# Side-chain changes in a minibinder against a glyoxalase-family protein

The surface covered by the binder consisted mainly of β-strands and adjoining loops on a glyoxalase/bleomycin resistance protein/dioxygenase from Pseudomonadota. The helical, 89-residue binder met it chiefly through its first helix. All structures and binding effects described here came from computation rather than measurement.

Target sequence: MPRLNRIIETALYVDDLDRAQAFYETKLGLKPMLKTRTLFAYDVGGASVLLLFLRGQALLTQSSAKGNIPPHDGSGPLHICFAIDTSELAAWEERLQQHGIDIEGRMSWDRGGNSVYFRDPDGHLLELMTPGIWPNY

Starting binder: HLSPAERAARQIAIEAEMAALELTHLMKRLYILLEESGDEDLKERTLEELQEYVDKVDAAFENNDDAKALENAEDAIEFVKEEIEKLEQ

In silico complex, binder last:
Amino acid sequence: MPRLNRIIETALYVDDLDRAQAFYETKLGLKPMLKTRTLFAYDVGGASVLLLFLRGQALLTQSSAKGNIPPHDGSGPLHICFAIDTSELAAWEERLQQHGIDIEGRMSWDRGGNSVYFRDPDGHLLELMTPGIWPNY
Amino acid sequence: HLSPAERAARQIAIEAEMAALELTHLMKRLYILLEESGDEDLKERTLEELQEYVDKVDAAFENNDDAKALENAEDAIEFVKEEIEKLEQ
């Protein structure tokens, strides 16, 4: 049986790429990989990429001699989770507070992991999660 | 209604965006290979050179110059493919 190895990229859809940039780069410290008119790509440690698409700009199939990309879009609120080291949780909570980001929710999971939840400018639910939640994290 | 010139310009814009996405995928592969190499000096030098290509792509998109963005993305793609090849040997 063929195997899926991992999720390599995740997409969020935003109404304003400059506003999202100010949040994801300045407040969260993500490092940009590439910026186009409709797409900002961010390196999220290891082998993961966060793609921020300008909402509504991918509703038609994009075609070239190399092939085609079918349409896609999304509306909120969507949810993604970033993995963080347990030793960095307190520093992350302090950073969120310093940047005026309210922690909207918290969880202490049965396997010892912890989560904090907050919103990006488009209302997407972001989560920071320490190990001890899933059998494999 | 798009004129023939407007249709051609739109196609170039589409190709520029598709090339940029291809570049992002190749950059991700390069990042992985550089990390696996364990050579921090090589990683720093390679990423610094890559940034020069990325800056040109970003600037062309910011200036709404899709033909230049496509050209610059293709140049960046070639650079990244060459670096991947070196690391895979």

Each mutant was made from the running best, initially the starting binder, and compared with it. Changed residues belong to the binder, and their contact partners to the target.

## Glu15→Val + His25→Phe

In the first helix, Glu15 lay against Ser64 and His25 hydrogen-bonded to Glu9. The double change was predicted to diminish binding sharply. No reliable bound arrangement emerged. Phenylalanine cannot donate a hydrogen bond to Glu9, a possible cost that could not be separated from the valine's effect.

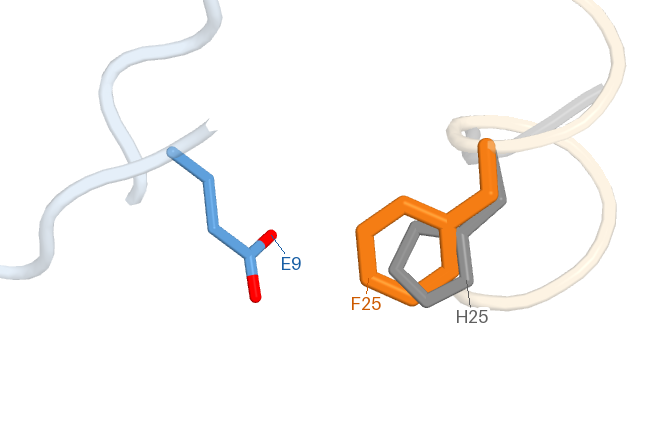
His25→Phe beside target Glu9, with the old side chain gray, the new one orange and target residues blue. In every panel, a dashed line is a polar contact in that particular model; the discussion ignores those that don't recur across predictions.

## Ala20→Phe + Leu23→Tyr

Ala20 grazed Leu34 and Thr36, while Leu23 packed against Leu34. Computed binding went down steeply. The mutant could not be placed with confidence, perhaps because two aromatic rings crowded this face of the first helix.

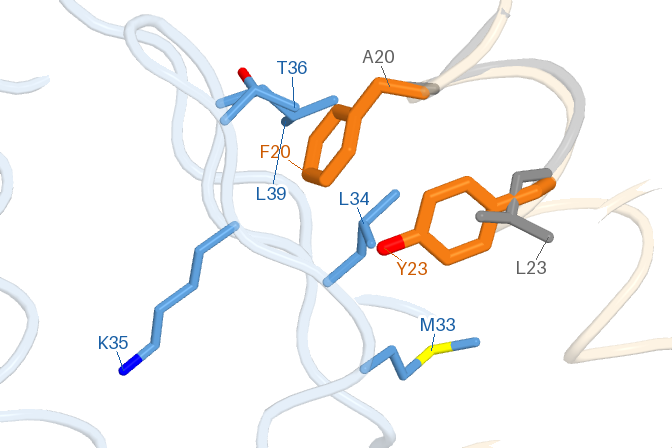
Ala20→Phe + Leu23→Tyr, overlaid on the earlier pose, near target Met33, Leu34 and Thr36.

## Ile14→Pro + Thr24→Ser

Ile14 rested on Gln62, and Thr24 on Met33. This mutant was a far poorer predicted binder. Its position on the target was uncertain. Proline may have distorted the first helix, while serine removed a methyl group available for packing.

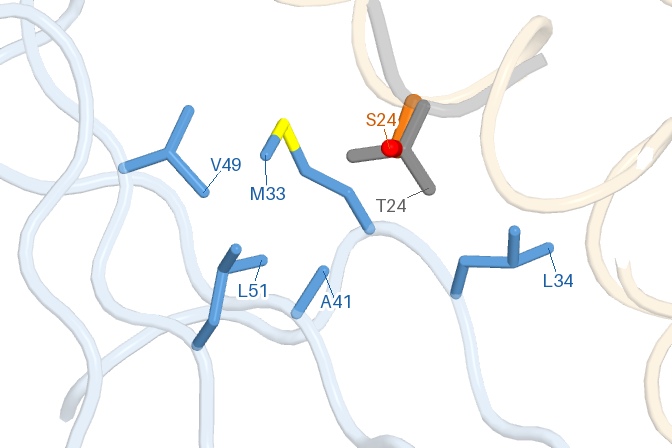
Thr24→Ser near target Met33, Leu34 and Ala41.

## Met18→Gln + Lys28→Met

Met18 stretched across Gln62, Ser63, Ser64 and Ile69, and Lys28 touched Val49. The modelled interface deteriorated severely. With no dependable complex to inspect, both a more polar residue at 18 and the lost charge at 28 remained plausible causes.

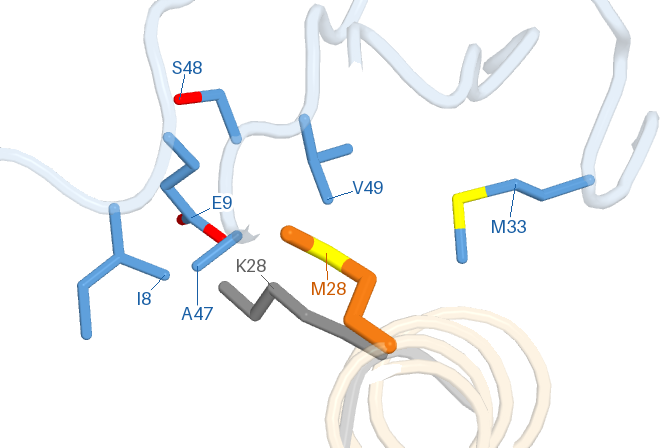
Lys28→Met, overlaid on the earlier pose, near target Ala47, Ser48 and Val49.

## Met18→Asn + Phe61→Gln

Met18, lying over Gln62 to Ser64 and Ile69, was replaced together with second-helix Phe61, which packed on Thr36. Computed binding fell a long way. No convincing pose was found; both amides probably packed less well than the larger nonpolar side chains they replaced.

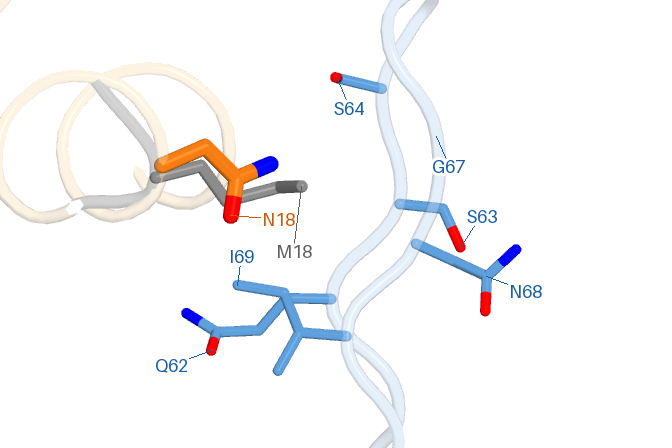
Met18→Asn, overlaid on the earlier pose, near target Gln62, Ser63, Ser64 and Ile69.

## Glu22→Tyr + Leu23→Phe

Glu22 formed a salt bridge with Lys66, and Leu23 leaned on Leu34. The pair was predicted to diminish binding greatly. Tyr22 packed against Lys66 without pairing its charge, and Phe23 still met Leu34. The missing salt bridge or an ill-fitting ring at either position could have been responsible.

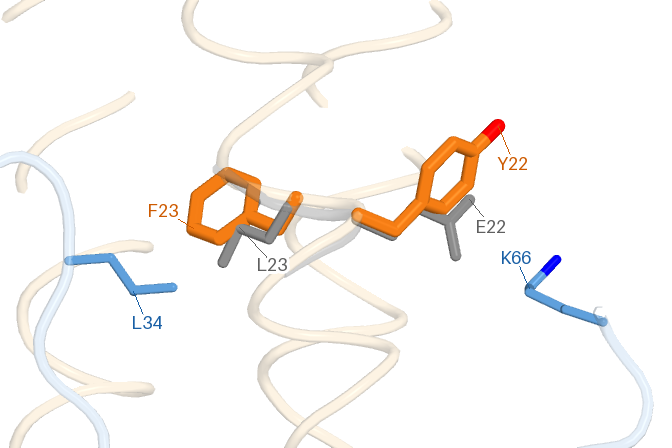
Glu22→Tyr + Leu23→Phe with target Lys66 and Leu34.

## His25→Arg + Asp58→Ala

His25 hydrogen-bonded to Glu9, and Asp58, in the second helix, to the backbone of Lys35. The modelled interface improved, and this mutant became the running best. Arg25 packed against Glu9 and formed a salt bridge with it, whereas Ala58 only brushed Lys35. The new charge pair probably outweighed the lost backbone bond, although neither change was tested alone.

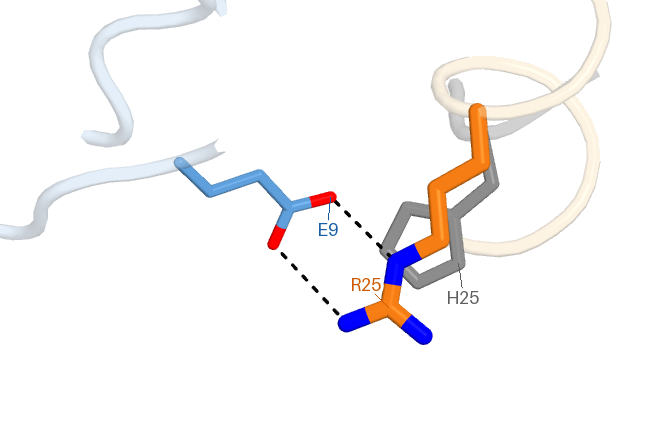
His25→Arg beside target Glu9.

## Leu21→Phe + Thr24→Phe

Leu21 lightly touched Leu39, Leu51 and Ile69, and Thr24 sat against Met33. The result was a much poorer predicted binder. It had no trustworthy pose. Although these target residues are hydrophobic, the rings may have needed more room than the first helix left above them.

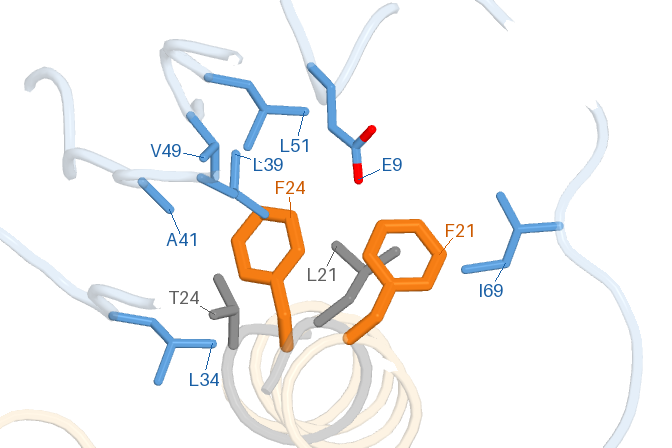
Leu21→Phe + Thr24→Phe near target Leu34, Leu39, Ala41, Leu51 and Ile69.

## Val57→Asn + Asn64→Gln

Second-helix Val57 packed against Leu34, while loop residue Asn64 only skimmed Arg37 in the running best. Computed binding went down drastically. The binding mode was unresolved, but placing a polar amide against Leu34 seemed a likelier cause than lengthening the loop side chain.

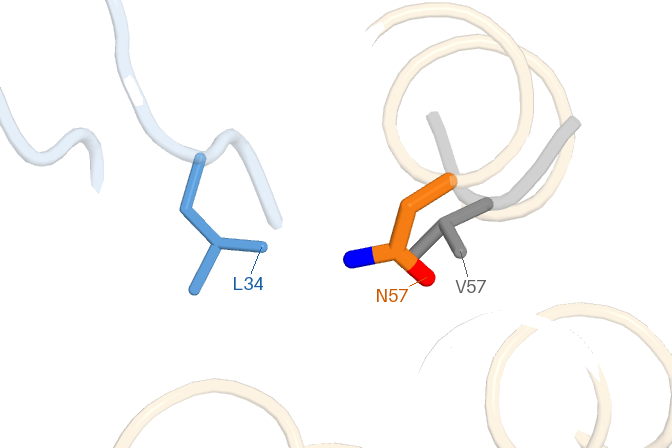
Val57→Asn beside target Leu34.

## Ala20→Leu + Thr24→Ile

Ala20 had marginal contact with Leu34 and Thr36, and Thr24 packed on Met33. The modelled interface deteriorated badly. No confident complex resulted. As with Ala20→Phe, added bulk may have held the helix off the target, though isoleucine at 24 could also have contributed.

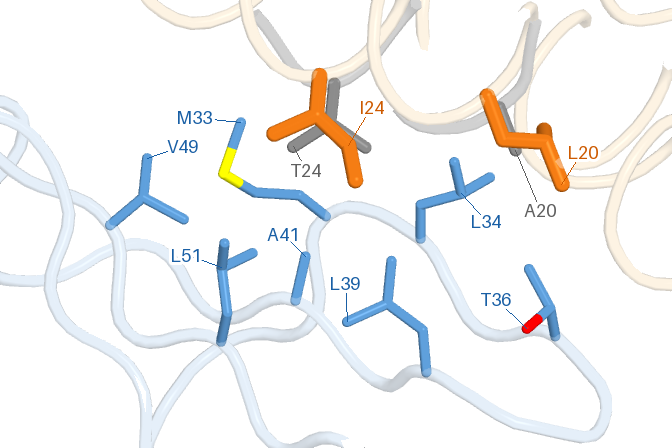
Ala20→Leu + Thr24→Ile near target Met33, Leu34, Thr36 and Ala41.

## Leu23→Tyr + Arg25→Tyr

Leu23 contacted Leu34, and Arg25 held the salt bridge to Glu9. Together the changes were predicted to diminish binding substantially. Tyr23 kept Leu34 and hydrogen-bonded to the Met33 backbone, but Tyr25 scarcely reached Glu9. Binder Gln11, Ile14 and Glu15 also lost their hold on target Gln62 to Ser64, suggesting that the helix had shifted.

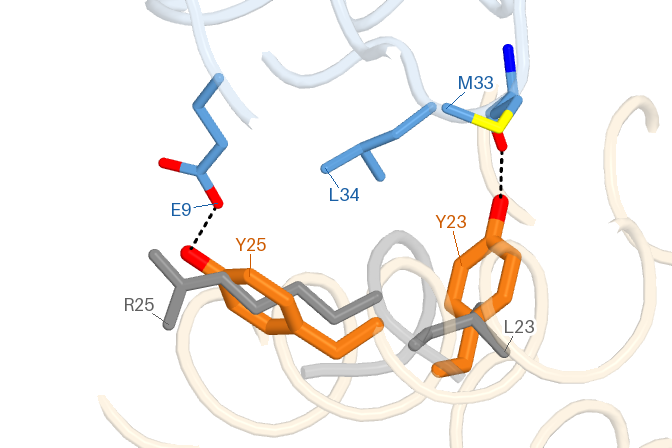
Leu23→Tyr + Arg25→Tyr with target Glu9, Met33 and Leu34.

## Lys28→Arg + Ile32→Leu

In the running best, Lys28 formed a salt bridge with Asp43, hydrogen-bonded to the backbones of Val44, Gly46 and Ser48, and packed along Ala47 to Val49. Ile32 rested on Ala47. Computed binding was essentially unchanged, and the running best was retained. Arg28 gave up the salt bridge but packed on Ile8 and Val49 and bonded to the Ala47 backbone; Leu32 grazed Gly46 and Ala47. The new contacts may have offset those lost.

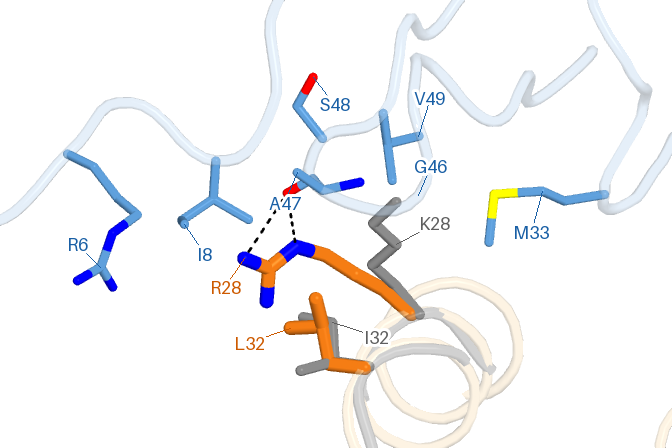
Lys28→Arg + Ile32→Leu near target Ile8, Gly46, Ala47 and Val49.

## Ala13→Leu + Phe61→Met

Ala13 was at the fringe of Arg37, and Phe61 lay on Thr36. This mutant was a poorer predicted binder. Leu13 and Met61 kept the same partners, and binder Thr24 gained contact with target Ala41, so the contacts did not explain the decline.

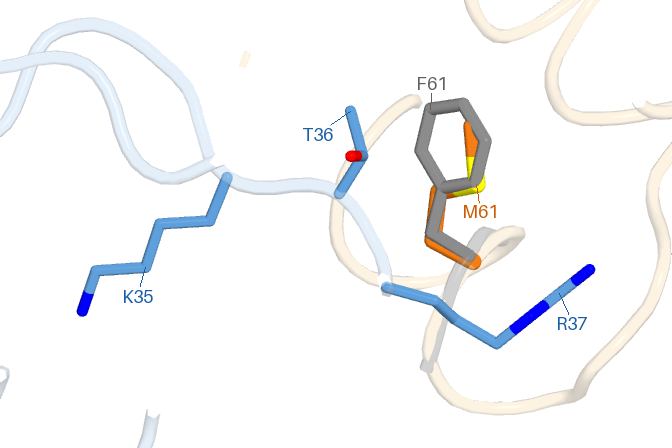
Phe61→Met near target Lys35, Thr36 and Arg37.

## Glu22→Asp + Asn64→Tyr

Glu22 paired with Lys66, while Asn64 made slight contact with Arg37. The modelled interface held about level, and neither change was kept. The shorter Asp22 hardly reached Lys66, but Tyr64 packed on Arg37 and binder Val54 met target Leu34. Either the added packing compensated or the salt bridge mattered little.

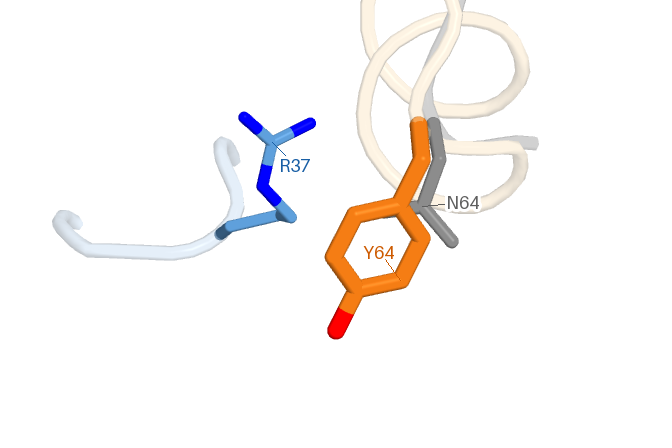
Asn64→Tyr beside target Arg37.

## Thr24→Val + Ala58→Glu

Thr24 packed on Met33, and Ala58 just touched Lys35. The combination was predicted to boost binding and became the running best. Val24 contacted Met33, Leu34 and Ala41, while Glu58 packed on Lys35 and restored the bond to its backbone. Valine, unlike serine, isoleucine or phenylalanine, matches threonine's size and shape, so it probably suited this nonpolar patch without crowding it. Either change may have supplied the gain.

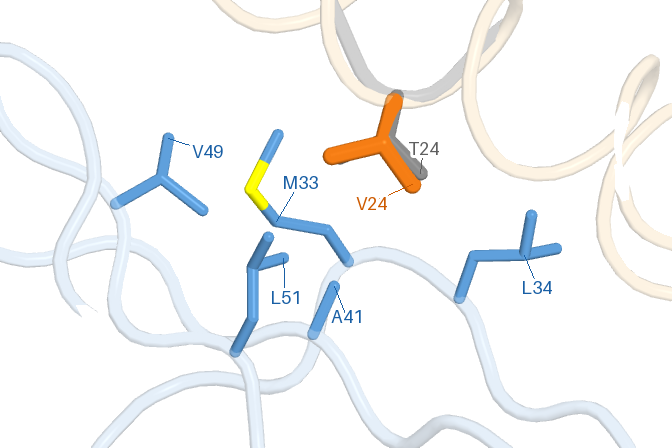
Thr24→Val near target Met33, Leu34 and Ala41.

## Met18→Leu + Asn64→Ile

Met18 spanned Gln62 to Ser64 and Ile69, and Asn64 lay at the edge of Arg37. Computed binding dropped sharply. No reliable pose remained. Every mutant lacking Met18 had fared similarly, suggesting that its long, flexible, nonpolar chain mattered, although each also carried another change.

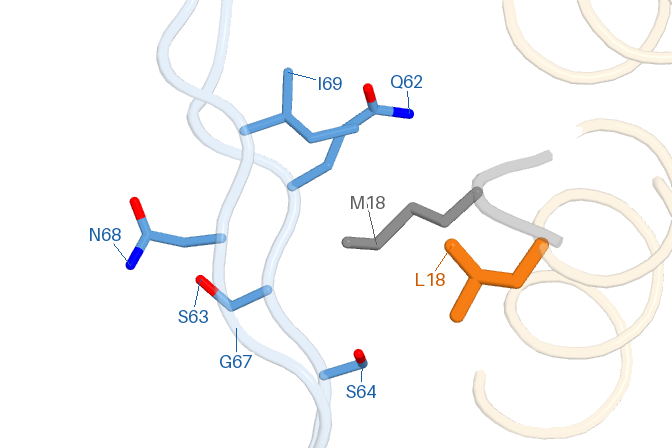
Met18→Leu, overlaid on the earlier pose, near target Gln62, Ser63, Ser64 and Ile69.

## Thr24→Val + His25→Arg + Asp58→Glu

The overall best design carried these three changes from the start. It was a far better predicted binder than the starting sequence, with a confidently modelled interface.

Final binder: HLSPAERAARQIAIEAEMAALELVRLMKRLYILLEESGDEDLKERTLEELQEYVDKVEAAFENNDDAKALENAEDAIEFVKEEIEKLEQ

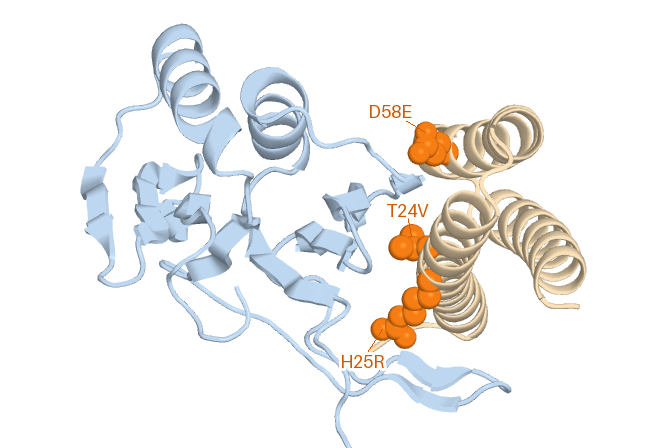
The final complex, with the target pale blue, the binder pale orange and side chains differing from the start as orange spheres.

The predictions favored compact nonpolar packing around target Met33, Leu34 and Ala41, supplied by binder Leu23, Val24, Met27 and Val57. They also favored keeping binder Met18 across target Gln62 to Ser64 and Ile69, and binder Phe61 on target Thr36.

Around this packing, the preferred design placed binder Arg25 against target Glu9, a positive side chain at 28 near target Asp43 to Val49, and binder Glu58 at the target's Lys35 backbone. Binder Glu17 hydrogen-bonded to target Thr36 and Thr38, while binder Glu22 and Asp66 paired with target Lys66 and Arg37, respectively.

The predictions argued against extra bulk at binder positions 20 and 21, aromatic rings at 22 through 25, polar replacements at 18, 57 and 61, and proline within the first helix. Because all changes were made in pairs, these position-specific preferences remained inferences.